The target is a DUF1980 domain-containing protein from Fretibacterium.

Target sequence: MKRMCAALWSLSLFFVAATASAAADGKPDYVIRENFFVGMITDIFMNMSDYEGKTLRYEGFVLPISEEDFGEGPEKFAVVRIATCCGPDDVPIGFACIWNEIPPEDTWVRVTGVLRNRKLESGEEYPYLEVRELEKPAKRGKQKVAM

Starting nanobody binder, numbered sequentially along the chain: DVQLVESGGGLVQAGGSLRVSCAASGRTFSIYVYGWFRQAPGKEREFVAAIKTSGDSTYYADSVKGRFTISRDSAKNTVYLQMNSLKPEDTAVYYCAANKLPSFIPVGRESQYSYWGQGTQVTVSS

Structure prediction before any mutation:
């Protein structure tokens, strides 16, 4: 059994509120909230088959992606927050995005997109968001989040 | 938190085989991915192989596919790199790396990894 954060397994209430709302109204299948940001995204990365094809919504700031870091591909930016957990360095966590424009670096956005998976030349199955909606909410959320 | 110690490097003749090991200690059950990187003299460090702890999926640089195998023994908290059909071009310091958190950065990039070992020298004589 995977033992990421215990909070991920204790989040049985997590999906009920967001999932039920999404099913009823055609809203996103999952909303990744600030207080469970690291745990939810970690769960998605570790269980990608459960989330592929689902619509996700979350907030973060824009980090441009260079070909040096990613190789060639349509993902030109990521939407992230900074995880401040049990390591020597803070880690940007979030998803690479495909969209028709690249918002300015450090712009705070709310992104809604479909989680997709593609195979890189290394063989890695790489998750990304096909963005459907990108908004600038009125208030900036927490740039740094804890596990 | 997490410490990584490589071992098993040495001198080997071209065409030979060598296995390097990475012993992980600390809070290792939360690790998402292990990677092997190498750095030859005067060159930038480059990706060799990675293994994700969920399902033990493996990934390789093109230059080593078919010759190297990454594997993991979770009971021993140890990651291995079996290197076969070695070439002089494989001469390098080999580094073990790990990350506890997934990242939008592919596993073949150094910036994916927060924890690094000291390295072990592998020398392939011609």
């Amino acid at each position: 059994m995977k033992r990421m954060c215990a909070a991920l397994w204790s989040l049985s209430l997590f999906f009920v509120a967001a999932t039920a709302s999404a099913a009823a109204d055609g809203k996103p299948d999952y909303v990744i909230r600030e207080n469970f940001f690291v745990g939810m995204i970690t769960d998605i990365f570790m269980n990608m088959s459960d989330y592929e094809g689902k619509t996700l919504r979350y907030e973060g700031f824009v980090l441009p992606i260079s070909e040096e870091d990613f190789g060639e591909g349509p993902e030109k930016f990521a939407v992230v927050r900074i995880a401040t957990c049990c390591g020597p360095d803070d880690v940007p966590i979030g998803f690479a995005c495909i969209w028709n424009e690249i918002p300015p670096e450090d712009t705070w956005v709310r992104v809604t997109g479909v989680l997709r998976n593609r195979k890189l030349e290394s063989g890695e199955e790489y998750p990304y968001l096909e963005v459907r909606e990108l908004e600038k909410p009125a208030k900036r959320g927490k740039q740094k989040v804890a596990m | 938190d997490v410490q990584l110690v490589e071992s098993g490097g040495g001198l080997v003749q071209a065409g030979g085989s060598l296995r390097v090991s990475c012993a992980a200690s600390g809070r290792t059950f939360s690790i998402y991915v292990y990677g092997w990187f190498r750095q030859a003299p005067g060159k930038e460090r480059e990706f060799v192989a990675a293994i994700k702890t969920s399902g033990d999926s493996t990934y390789y640089a093109d230059s080593v596919k078919g010759r190297f195998t990454i594997s993991r023994d979770s009971a021993k908290n140890t990651v291995y790199l079996q290197m076969n059909s070695l070439k002089p071009e494989d001469t390098a310091v080999y580094y073990c790396a790990a990350n506890k958190l997934p990242s939008f950065i592919p596993v073949g990039r150094e910036s994916q990894y927060s924890y690094w070992g000291q390295g072990t020298q592998v020398t392939v004589s011609s």

Every structure and outcome here is a model's prediction, not an experimental measurement.

In the binder's CDR2 loop, S54 rests against target M46 and hydrogen-bonds to its backbone. Should S54W go into the affinity-maturation round?

Prediction: Optional; binding seems unaffected. Tryptophan still meets M46, but the hydrogen bond goes, the pose shifts and binder Y32 leaves M46. Gains and losses may cancel, and the parent sequence stays.

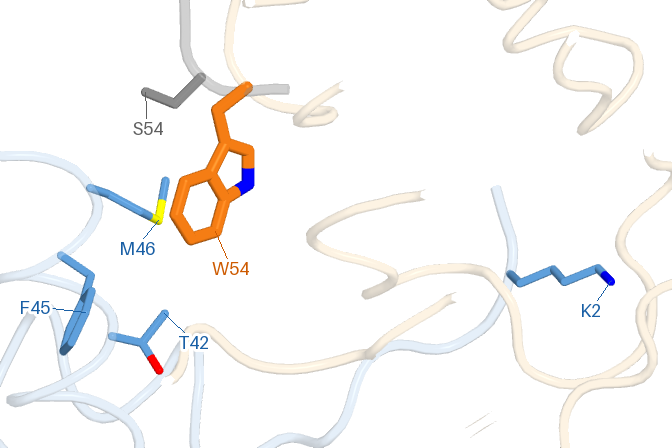
S54W near target T42, F45 and M46, with the old side chain gray, the new one orange and target residues blue. Here and below, any dashes link polar atoms that lie close in one sampled model; the text follows the consensus of the predictions, so the two can differ.

Binder S103, in CDR3, only grazes target F45. If S103F were the only difference from the parent sequence, would binding remain the same?

Prediction: No, it would decrease sharply. This variant cannot be placed reliably on the target, so its contacts are unknown. Perhaps a phenyl ring has no room here.

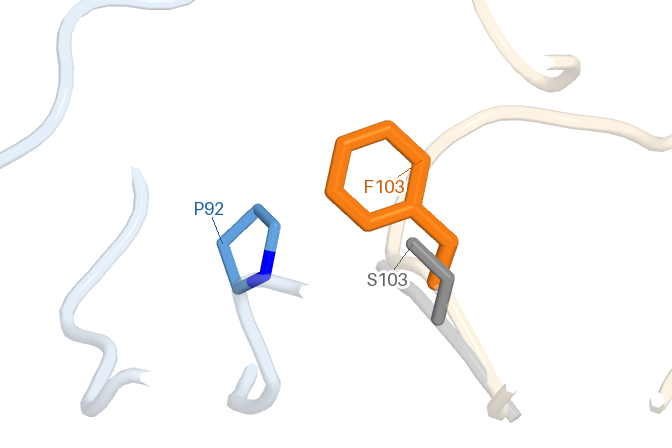
S103F beside target P92.

Binder G55, in CDR2, makes no lasting contact with the target. Does G55K leave binding better or worse?

Prediction: Better. Lysine reaches target M46 and S49, though such light contacts hardly explain the gain. G55K joins the parent sequence.

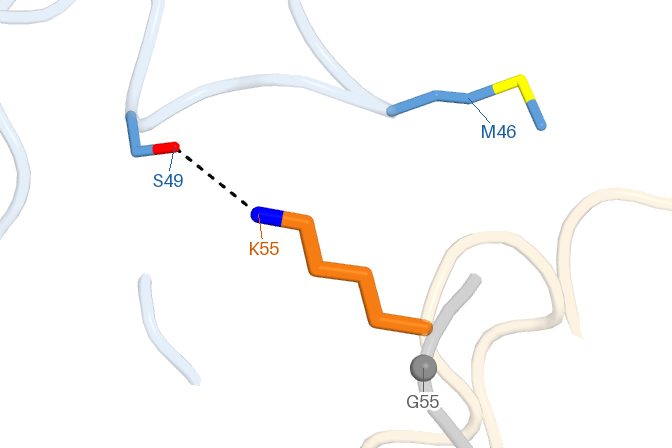
G55K with target M46 and S49.

Binder S54 bonds to the backbone of target M46, while R109 in CDR3 lies against target D69. Hypothetically, would S54W with R109N make binding worse or better?

Prediction: Neither. This time tryptophan keeps the M46 bond, and asparagine holds the D69 contact while hydrogen-bonding to the backbone of target E68 and D69. Losing a positive charge beside these acids may offset the new bonds. Neither mutation is kept.

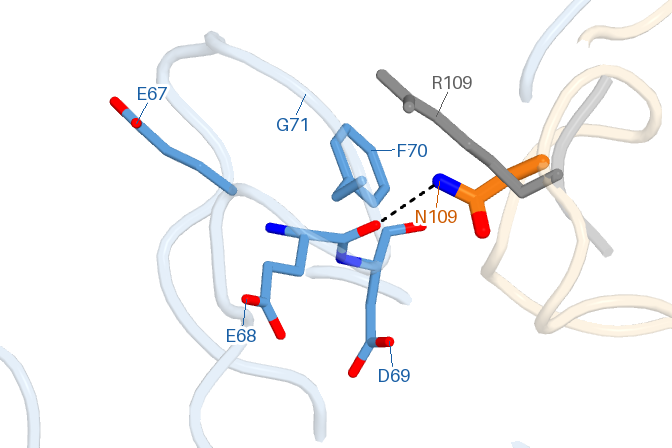
R109N along target E68, D69 and F70.

In this parent sequence, Y32 of CDR1 touches target F45 and M46, and binder R109 meets target D69. What's the binding outcome of Y32F with R109K?

Prediction: No meaningful shift. Phenylalanine only brushes M46, while lysine lies against target D69 and F70. Preserving the ring and the charge probably limits the effect, and the parent sequence stands.

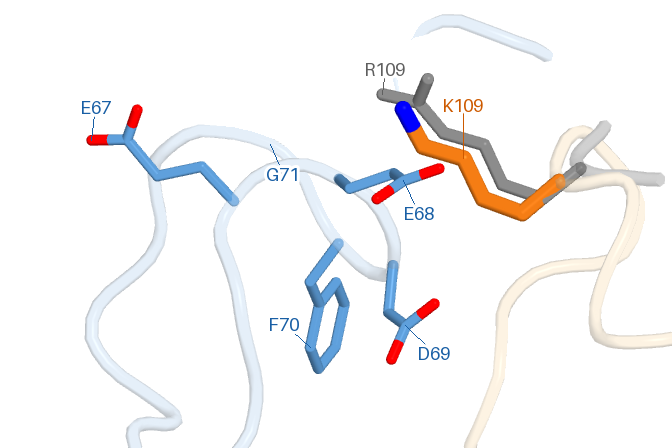
R109K beside target D69 and F70.

Binder L101, in CDR3, nestles against target V91 and M147, and binder S54 bonds to target M46. Can I order S54N with L101M without worrying about losing binding?

Prediction: Yes, binding should hold steady. Asparagine loses the bond and only skims M46. Methionine keeps leucine's partners and adds target C85, while binder F104 gains target F95. The extra hydrophobic contact may compensate, but the pair is not carried forward.

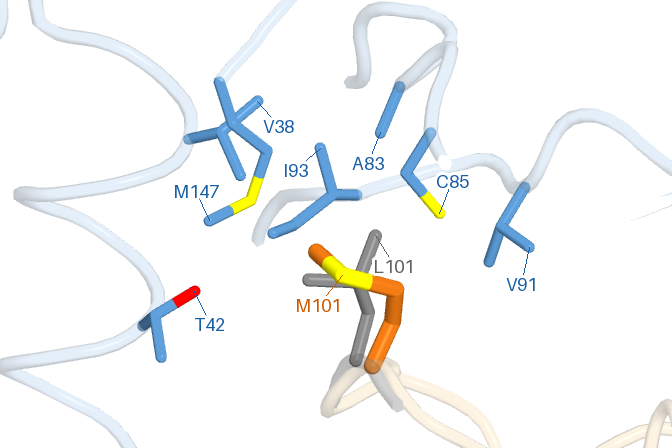
L101M among target C85, V91 and M147.

Late in CDR3, binder S114 lightly touches target V91. Should S114N go into the affinity-maturation round?

Prediction: Yes; it seems to boost binding. Asparagine brushes both V91 and target D89. A longer polar side chain may suit that acidic neighbor, although the contacts are faint. S114N joins G55K in the parent sequence.

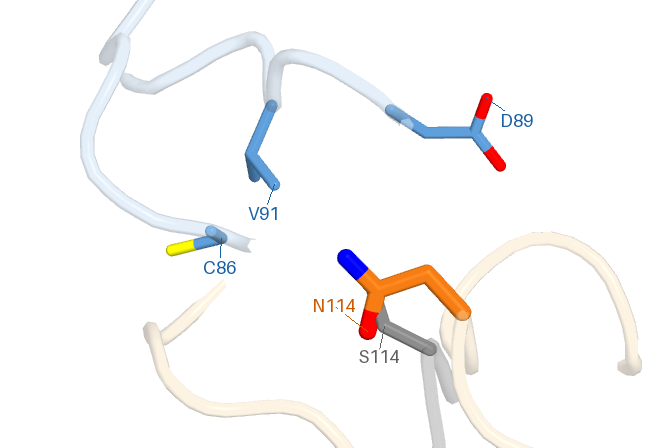
S114N near target C86, D89 and V91.

Binder S54 now only skims target M46. If S54A were the only difference from the parent sequence, would binding remain the same?

Prediction: Yes, about the same. Alanine settles against M46. Together with the tryptophan and asparagine variants, this suggests that the serine hydroxyl is dispensable, though S54 stays.

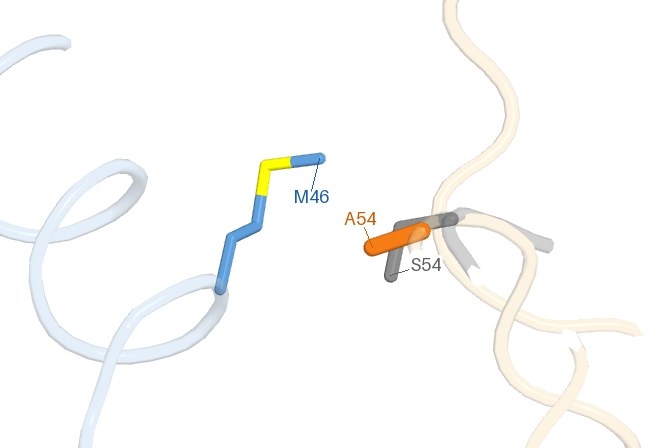
S54A beside target M46.

Binder Y32 leans on target M46, and V107 in CDR3 lies against target E124, hydrogen-bonding to it through its own backbone. Does Y32G with V107P leave binding better or worse?

Prediction: Much worse, and no trustworthy pose emerges. Proline lacks a backbone NH and restricts loop shape, which could break the E124 bond, while glycine removes an aromatic ring. Either mutation, or both, could be responsible.

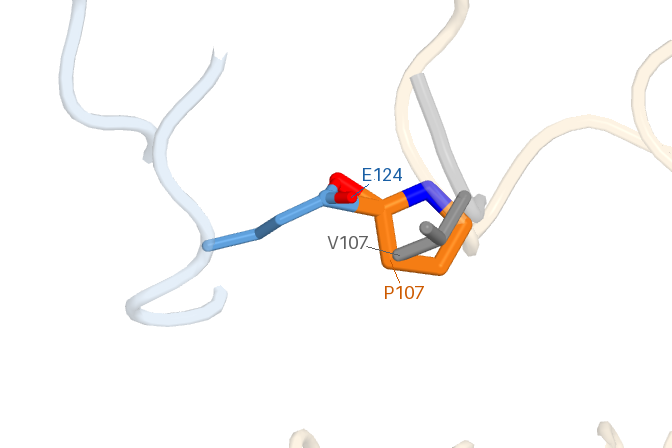
V107P beside target E124.

Binder L101 now sits among target V38, C85, V91 and M147. Hypothetically, would L101F make binding worse or better?

Prediction: Worse. Phenylalanine trades C85 for target A83 and keeps the other partners. Since methionine is tolerated in a paired variant, this hydrophobic patch may fit a flexible chain better than a rigid ring.

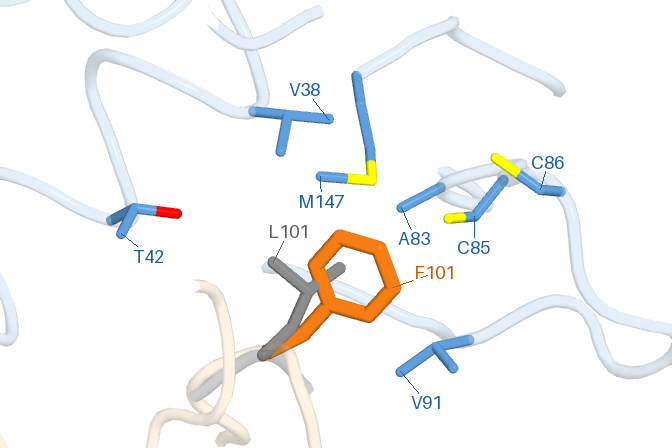
L101F among target V38, A83, V91 and M147.

In CDR3, binder I105 makes glancing contact with target D69. Can I order I105S without worrying about losing binding?

Prediction: Yes, binding should hold steady. Serine grazes target D69, F70 and Y126. Elsewhere, binder Y60 forms a backbone hydrogen bond with target S122, and binder P102 reaches target I93. Isoleucine's bulk appears unnecessary, but the parent sequence retains it.

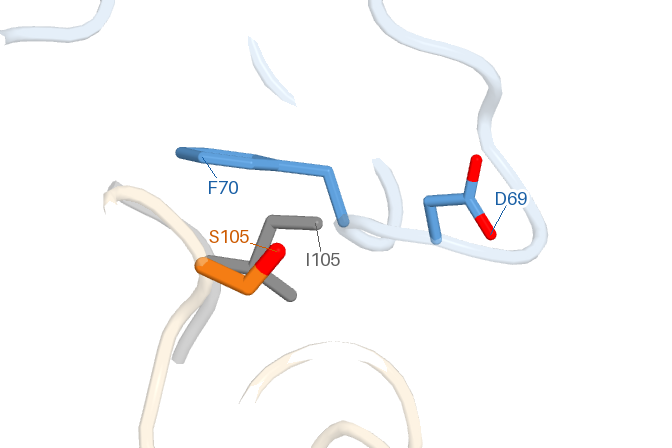
I105S near target D69 and F70.

Binder Y59, in CDR2, lies across target S122, G123 and E124. What's the binding outcome of Y59T?

Prediction: No meaningful shift. Threonine reaches only S122, and binder K65 loses its bond to the backbone of target E121. However, binder K52 bonds to the backbone of target E125, and binder D62 no longer sits near the like-charged E121. These changes may balance, and Y59 stays.

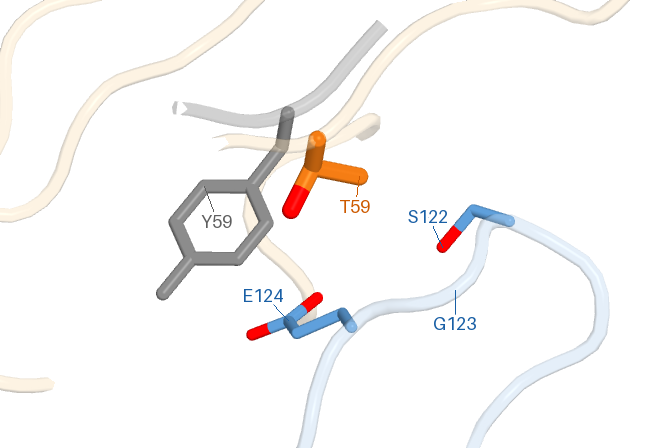
Y59T beside target S122, G123 and E124.

In CDR3, binder P102 rests on target T42 and F45. Should P102H go into the affinity-maturation round?

Prediction: No; it seems to undermine binding. Histidine keeps F45 but loses T42. Binder Y60 gains the backbone bond to target S122 and binder L101 reaches target I93, yet proline's compact, rigid ring apparently matters more.

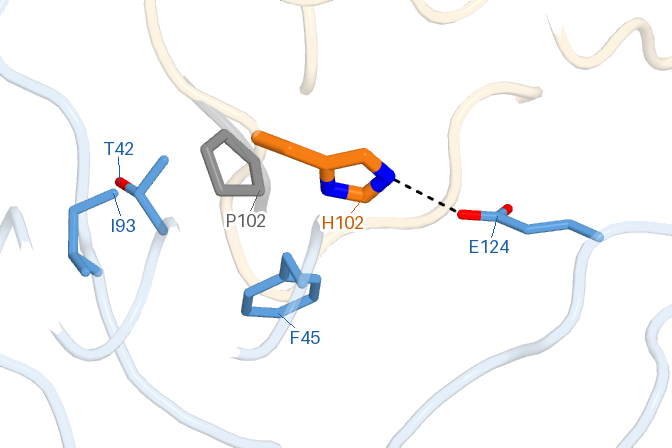
P102H among target T42, F45 and I93.

Binder Y32 contacts target M46, and K100 in CDR3 lies against target C86. If Y32L and K100L were the only differences from the parent sequence, would binding remain the same?

Prediction: No, it would decrease. L32 moves to target T42, and L100 only brushes C86. Binder L101 and P102 gain hydrophobic contacts, but binder F104 loses target L63 and binder K65 loses its bond to target E121. The interface may be seated less well, though neither mutation can be singled out.

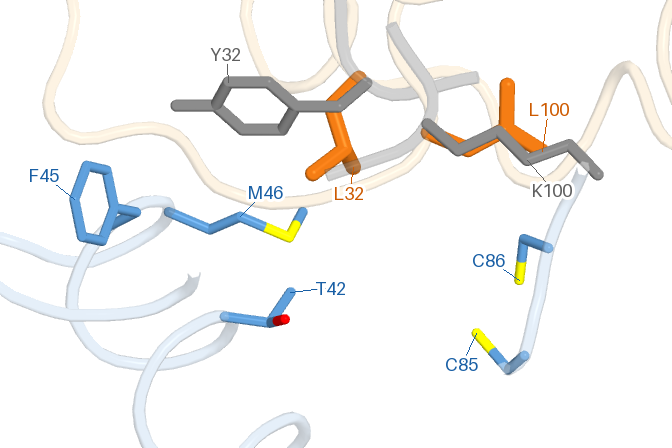
Y32L and K100L with target T42, M46 and C86.

Binder V107 lies against target E124 and bonds to it through the binder backbone. Does V107L leave binding better or worse?

Prediction: Neither; binding looks about equal. Leucine preserves both interactions, which probably explains the tolerance. Binder K52 loses its salt bridge to E124, while binder Y60 and R109 gain bonds to the backbone of target S122 and E68, respectively. Valine stays.

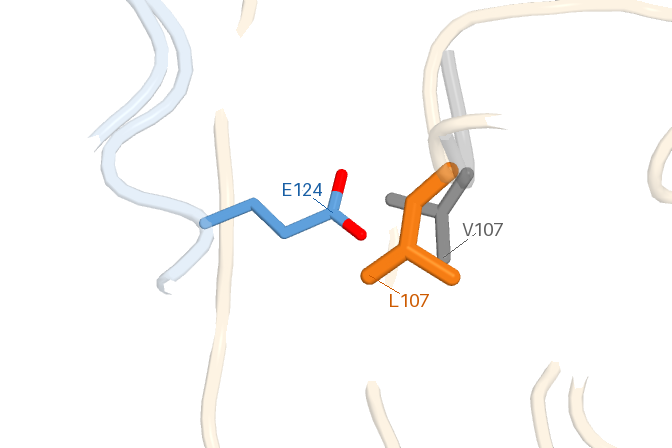
V107L beside target E124.

In CDR3, binder G108 and E110 have no persistent target contacts. Hypothetically, would G108S with E110P make binding worse or better?

Prediction: Better. Neither new residue steadily touches the target, but binder Y60 gains the backbone bond to target S122, and binder Y115 hydrogen-bonds to target D89. Replacing glycine and adding proline may stiffen the loop, and removing an acid may help near an acidic surface. Their separate effects are unknown, and both enter the parent sequence.

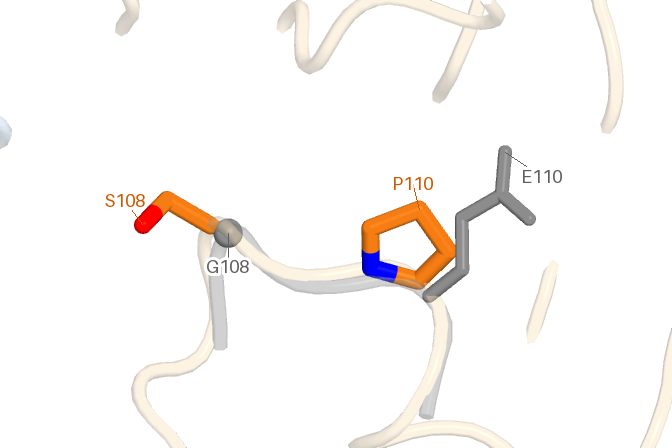
G108S and E110P, with no target residue close enough to draw.

The best design overall carries G55K, G108S, E110P and S114N. It is predicted to bind far better than the start, with a confidently modelled interface.

Final sequence: DVQLVESGGGLVQAGGSLRVSCAASGRTFSIYVYGWFRQAPGKEREFVAAIKTSKDSTYYADSVKGRFTISRDSAKNTVYLQMNSLKPEDTAVYYCAANKLPSFIPVSRPSQYNYWGQGTQVTVSS

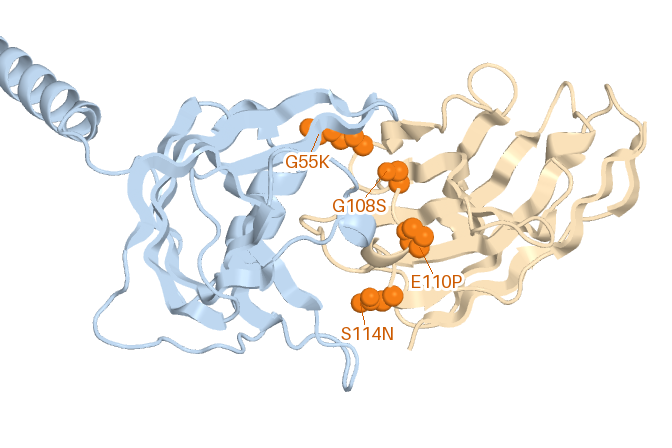
The final complex, with the target pale blue, the binder pale orange and the mutated side chains as orange spheres.

So what does this target want? The predictions favor a hydrophobic CDR3 core. Binder L101 offers an aliphatic chain to target V91 and M147, and P102 sets a compact ring against target T42, F45 and I93. Binder F104 sits among target L63, I65, A78, V80, P92 and A96, while binder P106 meets target F70, L120 and Y126. Neither F104 nor P106 is mutated, so their importance is inferred from contacts alone.

Polar contacts surround this core. The binder backbone at Y60, F104 and V107 bonds to target S122, Y126 and E124, respectively, and binder K52, S111 and Y115 engage target acids E124, D69 and D89. The predicted gains come from the margins, with lysine at binder position 55, asparagine at 114, and serine and proline together at 108 and 110. Positions 54, 59, 105 and 109 tolerate the mutations tried.

The predictions favor keeping aromatic rings out of binder positions 101 to 103, and avoiding the pairs Y32G with V107P and Y32L with K100L.